How does a small protein cover a surface that is part oily side chains and part exposed backbone? The target here, a VRR-NUC domain-containing protein, presents aromatic and aliphatic groups among loops with polar edges. A partner has to fit against the first without stripping water from the second and offering nothing in return.

The target sequence is: MRESEIQKQIIETLNANGCKVWRANAGTVRVGGRTIKLLPKGFPDVFGVRLTDGKFVAVEIKKPKGRVSDEQVKFRDFFEQHNVIHGIAHSPEEALEIVKEKMKNGKD

The starting design, an 81-residue minibinder, is: QKFNLLRFLSSFLLAVAMIIKQAAESPEGPLSIEEQLLVLNYAESMANEIVAEARKRGIPVVEKKEADELMERAKDKVRAQ

Co-folded model of the target and the binder:
């Protein structure tokens, strides 16, 4: 299954299960001749909110052999500090597990 | 249950602050005040879409007044630069 199809399925599944999420490129703004991505390099592929409690959701779609870049590590650390629902998924089922489970620091 | 808009916006504005910080390292240089306000206006627009979706689904939205005040304070801080 192509990555774009997996991404679409993940977005549809999350939106059907108490979330409102978008593809990362939905956060692109054009300003004064500059294109500004609200979601910089290394940010996960899918972002939004869990509607039941308002927590920010950020899901990276796992490539079969993908490496974690330095930028991705920085975002993972930031998300851990700020109680963001985050994780890596390569299927709608895995994405759903991420948003149903409390974060490692959800008790914070 | 309930959608807490202040909690969401607090997290989202931290991401916006990171975007503004990272733009200063770009070849185009730091965002102008106008550019920063447009980013905040876009973040506000997304928050409004989330509120509308929550209400459409019958999910009450709480702490909206506080979230609106936080957004206005963020914009005021940018304007005062």
């Amino acid at each position: 299954m192509r990555e774009s199809e997996i991404q679409k399925q993940i977005i549809e599944t999350l939106n059907a299960n108490g979330c409102k999420v978008w593809r990362a490129n939905a956060g692109t703004v054009r300003v004064g001749g500059r294109t500004i991505k609200l979601l910089p390099k290394g940010f996960p592929d899918v972002f939004g909110v869990r509607l039941t409690d308002g927590k920010f959701v950020a899901v990276e779609i796992k490539k079969p052999k993908g490496r974690v870049s330095d930028e991705q590590v920085k975002f993972r650390d930031f998300f851990e500090q700020h109680n963001v629902i985050h994780g890596i998924a390569h299927s709608p089922e895995e994405a759903l597990e991420i948003v149903k489970e409390k974060m490692k620091n959800g008790k914070d | 249950q309930k959608f807490n808009l202040l909690r969401f916006l607090s997290s989202f504005l931290l991401a916006v602050a990171m975007i503004i910080k990272q733009a200063a390292e770009s070849p185009e240089g730091p965002l102008s005040i106008e550019e920063q306000l447009l980013v905040l206006n876009y973040a506000e627009s997304m928050a409004n879409e989330i509120v509308a979706e929550a209400r459409k689904r019958g999910i009450p939205v709480v702490e909206k007044k506080e979230a609106d005040e936080l957004m206005e304070r963020a914009k005021d801080k940018v304007r005062a630069q």

Every structure and binding outcome below is a computer prediction, with no measurement behind it. The binder meets the target with two helices and their neighboring loops. Changes always refer to binder residues, and each mutant is made from, and compared with, the best design so far, which I call the template.

Where E28G, E35V and Y42I are made together, the binder's predicted affinity falls sharply. In the template, E28 rests against target R34, E35 lies against target V31 and I36, and Y42 hydrogen-bonds to the backbone of target A26 while touching G27 and L38. The mutant cannot be placed reliably on the target, so there are no new contacts to show which change does the damage. The starting design remains the template.

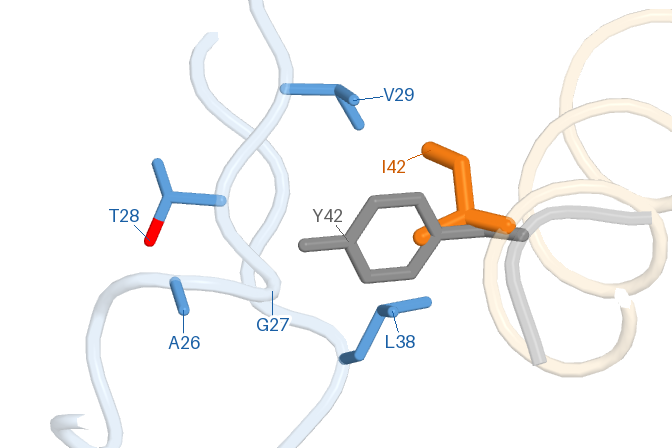
Y42I beside target A26, G27 and L38, with the old side chain in gray, the new one in orange and target residues in blue. Throughout, dashed lines are the polar contacts of just the one model drawn; the text follows the consensus of the predictions, so the two can differ.

All told, the L14I and M46F mutant is predicted to bind about as well as the template. I14 settles against target F78, which leucine only grazed, and F46 meets the same target rings as methionine, W22 and F47. Trading one hydrophobic group for another seems to matter little here, and neither change is kept.

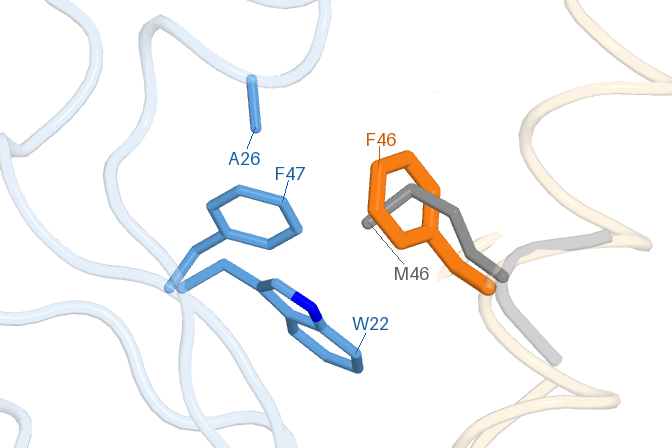
M46F beside target W22, A26 and F47.

The S11T and A15L form of the binder is predicted to grip the target far more tightly. Neither original residue, both on the first helix, makes a lasting contact. Now T11 reaches target F56 and F78, and L15 sits among target F43, F56, F75 and F78. The added carbon probably fills space over these nonpolar rings, though the credit cannot be split between the changes. The binder's N-terminus also engages target T52. This mutant becomes the template.

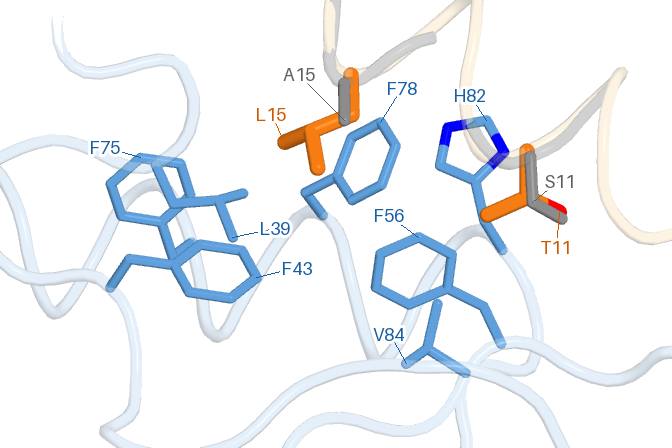
A15L and S11T with target F43, F56, F75 and F78.

With Q1M, F3A and R57E, modelled affinity is preserved. Position 1 stays against target T52. A3 gives up the ring's contacts with target V49, L51 and G54 but forms a backbone hydrogen bond to L51, while E57 loses arginine's bonds to the backbone of target N15 and C19. New interactions, including a hydrogen bond from binder E49 to target W22, may compensate. The template stands.

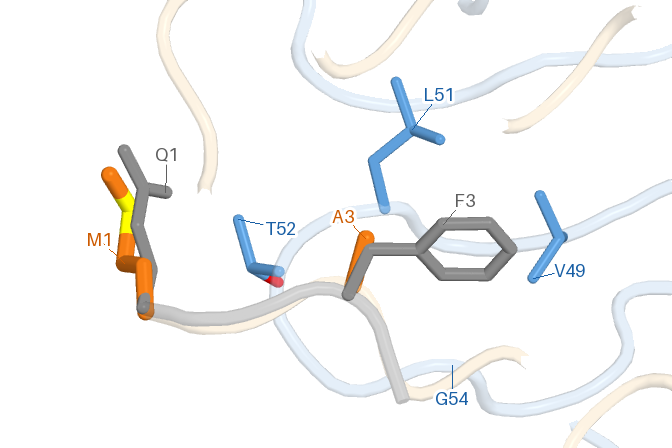
F3A and Q1M near target V49, L51, T52 and G54.

Overall, the I19V and L31A mutant is expected to bind no differently. Valine keeps isoleucine's contacts with target L38 and P40, while alanine in the binder's loop only brushes target R34 and I36, where leucine made fuller contact. That suggests the bulk of L31 is dispensable. Neither change carries forward.

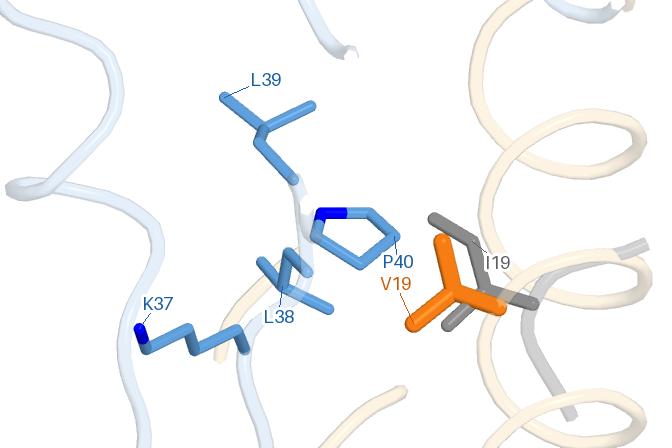
I19V beside target K37, L38, L39 and P40.

The N4D, R7L and Y42L form holds on about as tightly in the prediction. D4 gains a backbone hydrogen bond to target D53, while L7 loses arginine's salt bridge and hydrogen bond to that residue. L42 stays against target G27 and L38 but has no hydroxyl to offer the backbone of A26. Gains and losses may cancel, or may all be small. The template is unchanged.

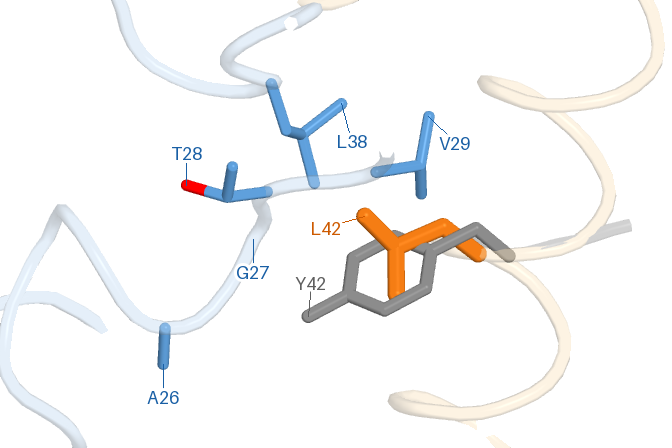
Y42L near target A26, G27, V29 and L38.

Where F12L and M46F are combined, computed affinity holds steady. L12 keeps contact with target F56 but lets go of L38. F46 spreads beyond target W22 and F47 to A26, G27 and L38. The broader footprint at position 46 brings no evident net benefit, and the pair is set aside.

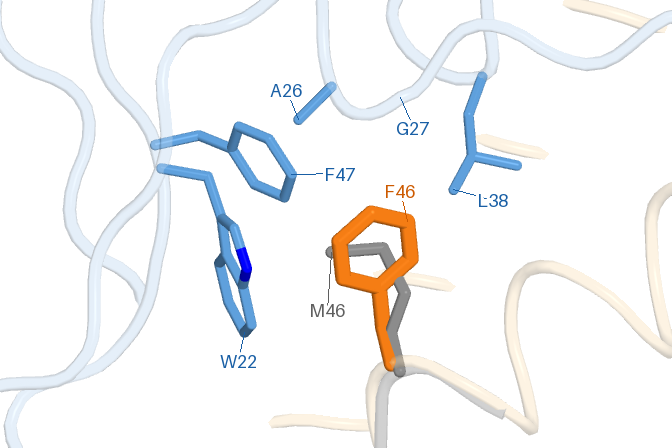
M46F among target W22, A26, G27, L38 and F47.

Taken together, F12L, I19S and Y42L give a mutant predicted to bind more strongly. Where I19 simply leaned on target L38 and P40, S19 hydrogen-bonds to the backbone of target K37 and L39. L12 retains target L38 and F56, and L42 lies against target G27 and T28, without tyrosine's bond to A26. A small hydroxyl suits exposed loop backbone, and both leucine changes have appeared in neutral mutants, so serine is a plausible contributor, although it is never tested alone. All three changes join the template.

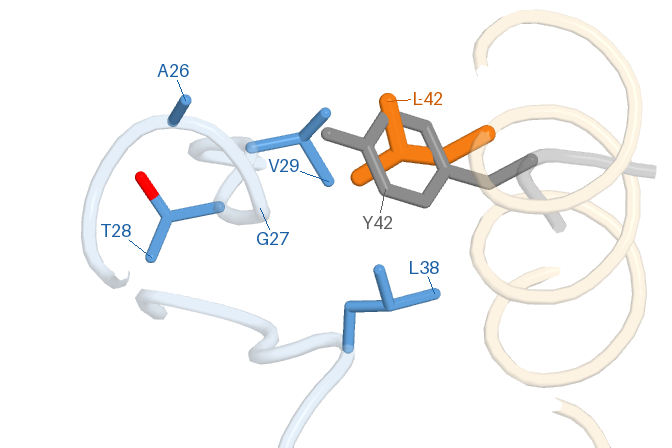
Y42L alongside target A26, G27, T28, V29 and L38.

The T11H, L31W and M46I form is modelled to grip just as tightly. H11 keeps target F56 and exchanges F78 for H82, bonding to its backbone. W31 covers target R34 and I36 as leucine did, and I46 stays on target W22 and F47. Binder S19, meanwhile, shifts a hydrogen bond from target K37 to L38. The interface seems to absorb these adjustments, and the template stays.

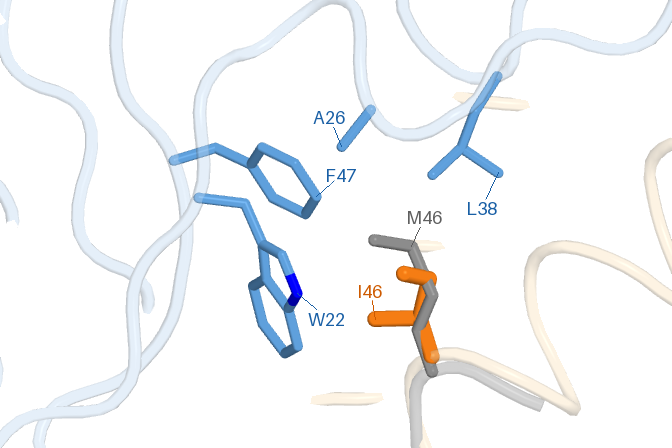
M46I beside target W22, A26, L38 and F47.

With E28L and I59Y in the binder's loops, predicted affinity stays level. L28 rests on target R34 as glutamate did, which suggests a negative charge is not needed there. Y59 keeps isoleucine's contact with target L51 and extends to T52. Neither change is adopted.

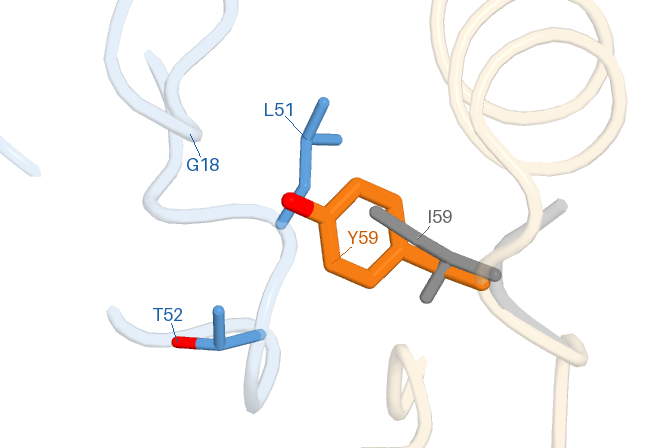
I59Y near target G18, L51 and T52.

On balance, the N4D and I59Y mutant is expected to bind much like the template. Y59 again spans target L51 and T52, and D4 turns a glancing contact with target D53 into a hydrogen bond. That bond joins backbone to backbone, so it makes no direct use of the new carboxylate. This pair is also left behind.

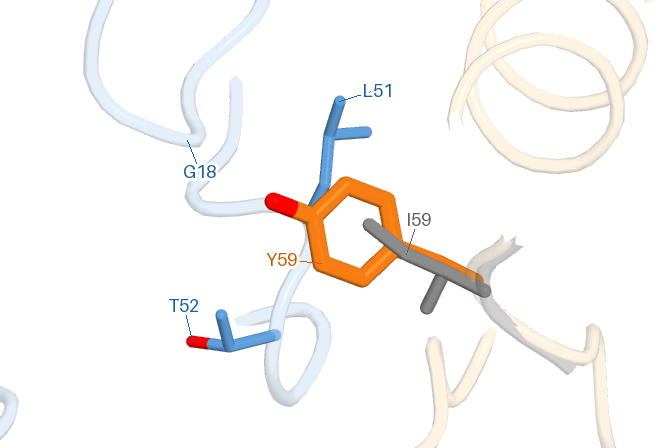
I59Y with target L51, T52 and G18 around it.

The S19F and L31Q form is predicted to grip the target less tightly. F19 lies along target K37 through P40, but its ring cannot make serine's hydrogen bonds. Q31 loses target I36 and only skims R34. Since alanine was tolerated at position 31 in an earlier template, covering polar backbone with a bulky ring is the likelier problem, though glutamine may share the blame. The template keeps S19 and L31.

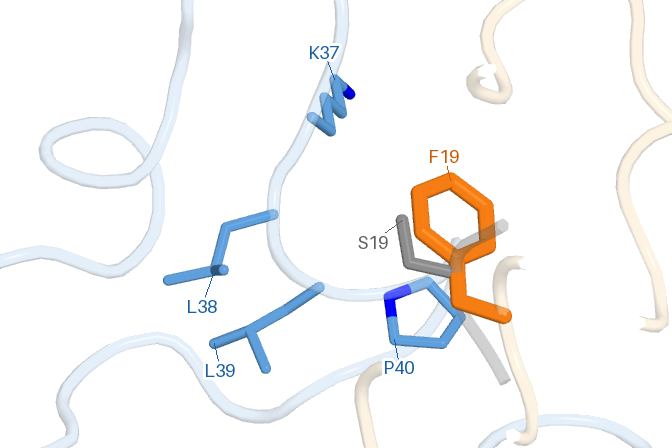
S19F beside target K37, L38, L39 and P40.

Where K2Y and A43W are introduced, modelled affinity is essentially unchanged. Position 2 bonds to target T52 through its backbone, which either residue can do. W43 reaches target L38, L39 and F47 and bonds to the L38 backbone, where alanine hardly made contact. But binder L12 and V16 lose their hold on target L38, so tryptophan may just displace existing packing. The template remains.

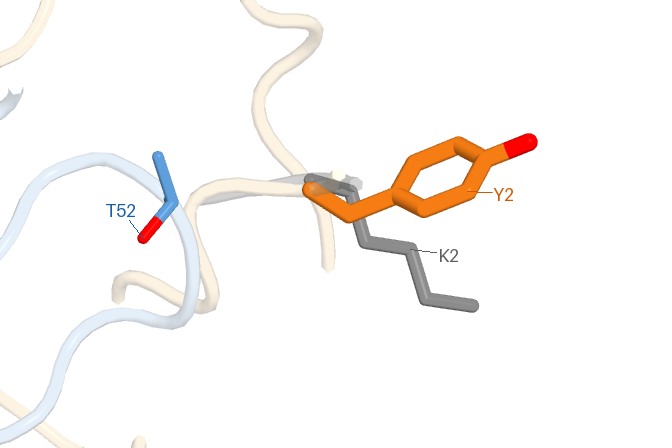
K2Y next to target T52.

All told, the L14M and M18L mutant binds no differently in the prediction. M14 adds target H82 to the existing contact with F78, while L18 keeps target P40 and gives up F78. The swap appears to redistribute hydrophobic contact along the first helix, and it is not retained.

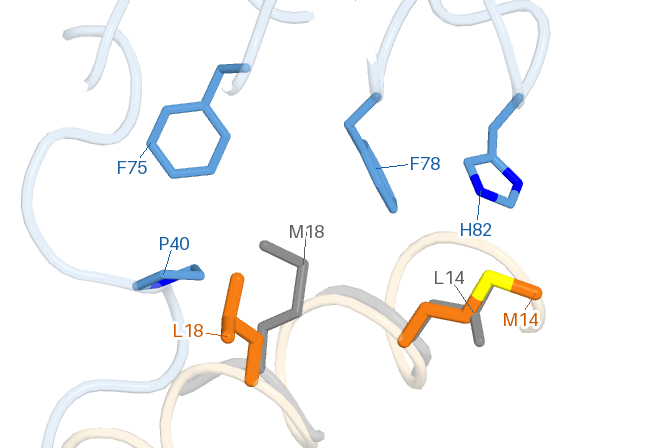
L14M and M18L near target P40, F75, F78 and H82.

The L14R and A23P form is expected to hold the target just as firmly. R14 touches target F78, as leucine did, and also H82. Its hydrocarbon stem can probably do leucine's job while the charged tip stays in water. P23, like alanine, makes only faint contact with target R34. The template is unchanged.

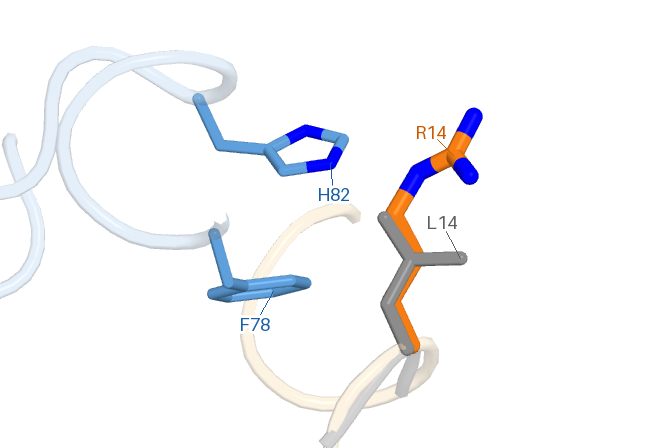
L14R beside target F78 and H82.

With L15I and Q22E, computed affinity is preserved. Isoleucine meets the same target residues as leucine, namely L39, P40, F43, F56 and F78, so this pocket seems to accept either branching pattern. E22 keeps glutamine's contact with target P40 and a hydrogen bond to the K41 backbone. Neither change is taken up.

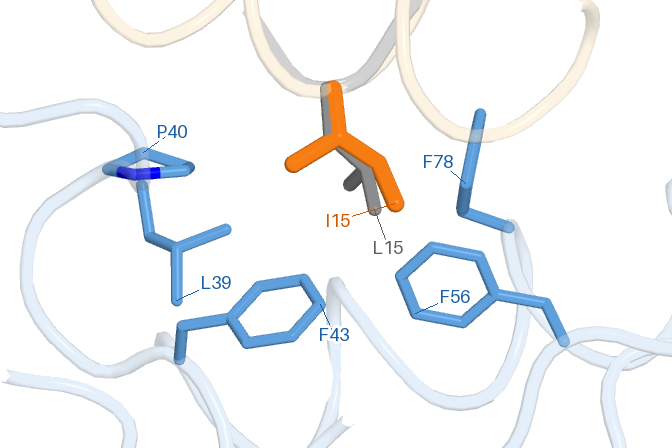
L15I among target L39, P40, F43, F56 and F78.

Overall, the M46S and R57Q mutant is predicted to bind about as strongly as the template. S46 largely withdraws from target W22 and F47, and Q57 loses arginine's bonds to the backbone of target N15 and C19. The contacts do not explain why these losses cost so little. The template stays as it is.

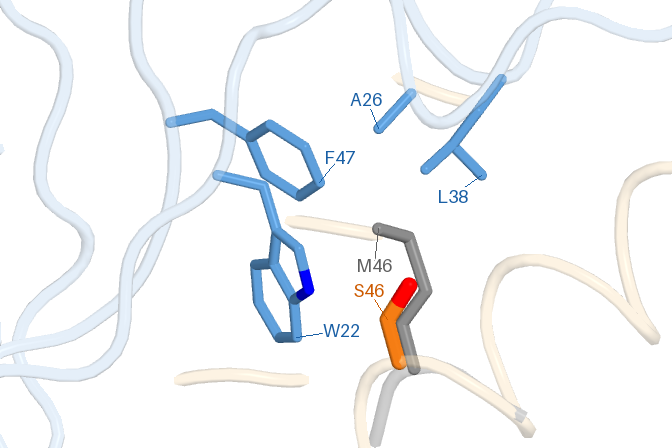
M46S near target W22, A26, L38 and F47.

The L15R and L42R form is predicted to grip far less tightly. R15 still sits among target F43, F75 and F78 but loses leucine's contacts with L39 and F56. R42 stays by target G27 and hydrogen-bonds to the A26 backbone, as tyrosine once did. Burying a charge in the oily pocket at binder position 15 is the likeliest cause, although a cost from R42 cannot be excluded. Both changes are dropped.

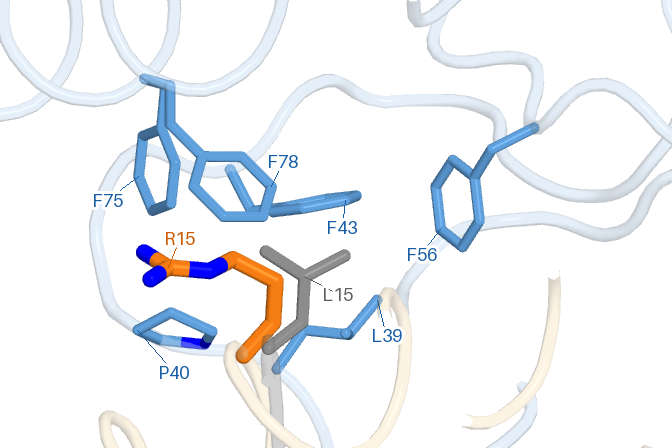
L15R among target L39, P40, F43, F56, F75 and F78.

The best design of the series carries S11T, F12L, A15L, I19S and Y42L, and is predicted to bind far more strongly than the start. Its sequence is: QKFNLLRFLSTLLLLVAMSIKQAAESPEGPLSIEEQLLVLNLAESMANEIVAEARKRGIPVVEKKEADELMERAKDKVRAQ

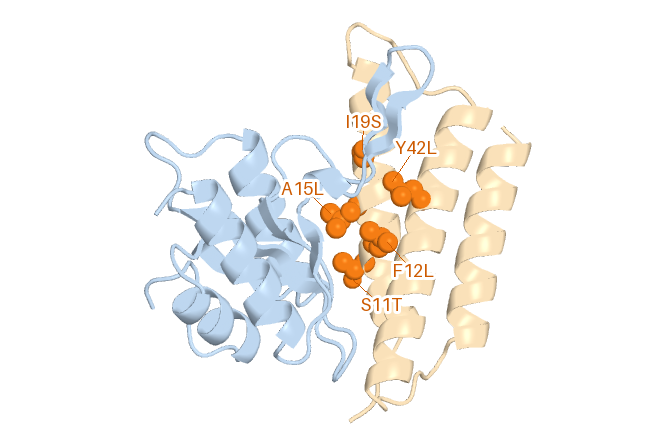
The whole final complex, with the target in pale blue, the binder in pale orange and side chains that differ from the start as orange spheres.

So what does this target want? Above all, the predictions favor a first helix that fills the aromatic patch around target F43, F56 and F78. That means leucine or isoleucine at binder position 15, together with a residue at position 11 that reaches the rings, such as threonine or histidine. Binder F8, L12 and M18 supply the surrounding hydrophobic contact. Where the target exposes backbone at K37 and L39, the favored combination has a small hydrogen-bonding serine at binder position 19, accompanied by leucines at 12 and 42. Because the changes come in groups, these individual roles are inferences.

Elsewhere the predictions are permissive. Binder positions 14, 31, 46 and 57 each accept quite different side chains, and the extra reach of aromatics at 43 or 59 brings no clear gain. The combinations to avoid are arginines at 15 and 42, a bulky ring at 19 with glutamine at 31, and E28G, E35V and Y42I together. The modelled interface does best with uncharged packing against the target's phenylalanines and a small polar partner for the loop backbone beside them.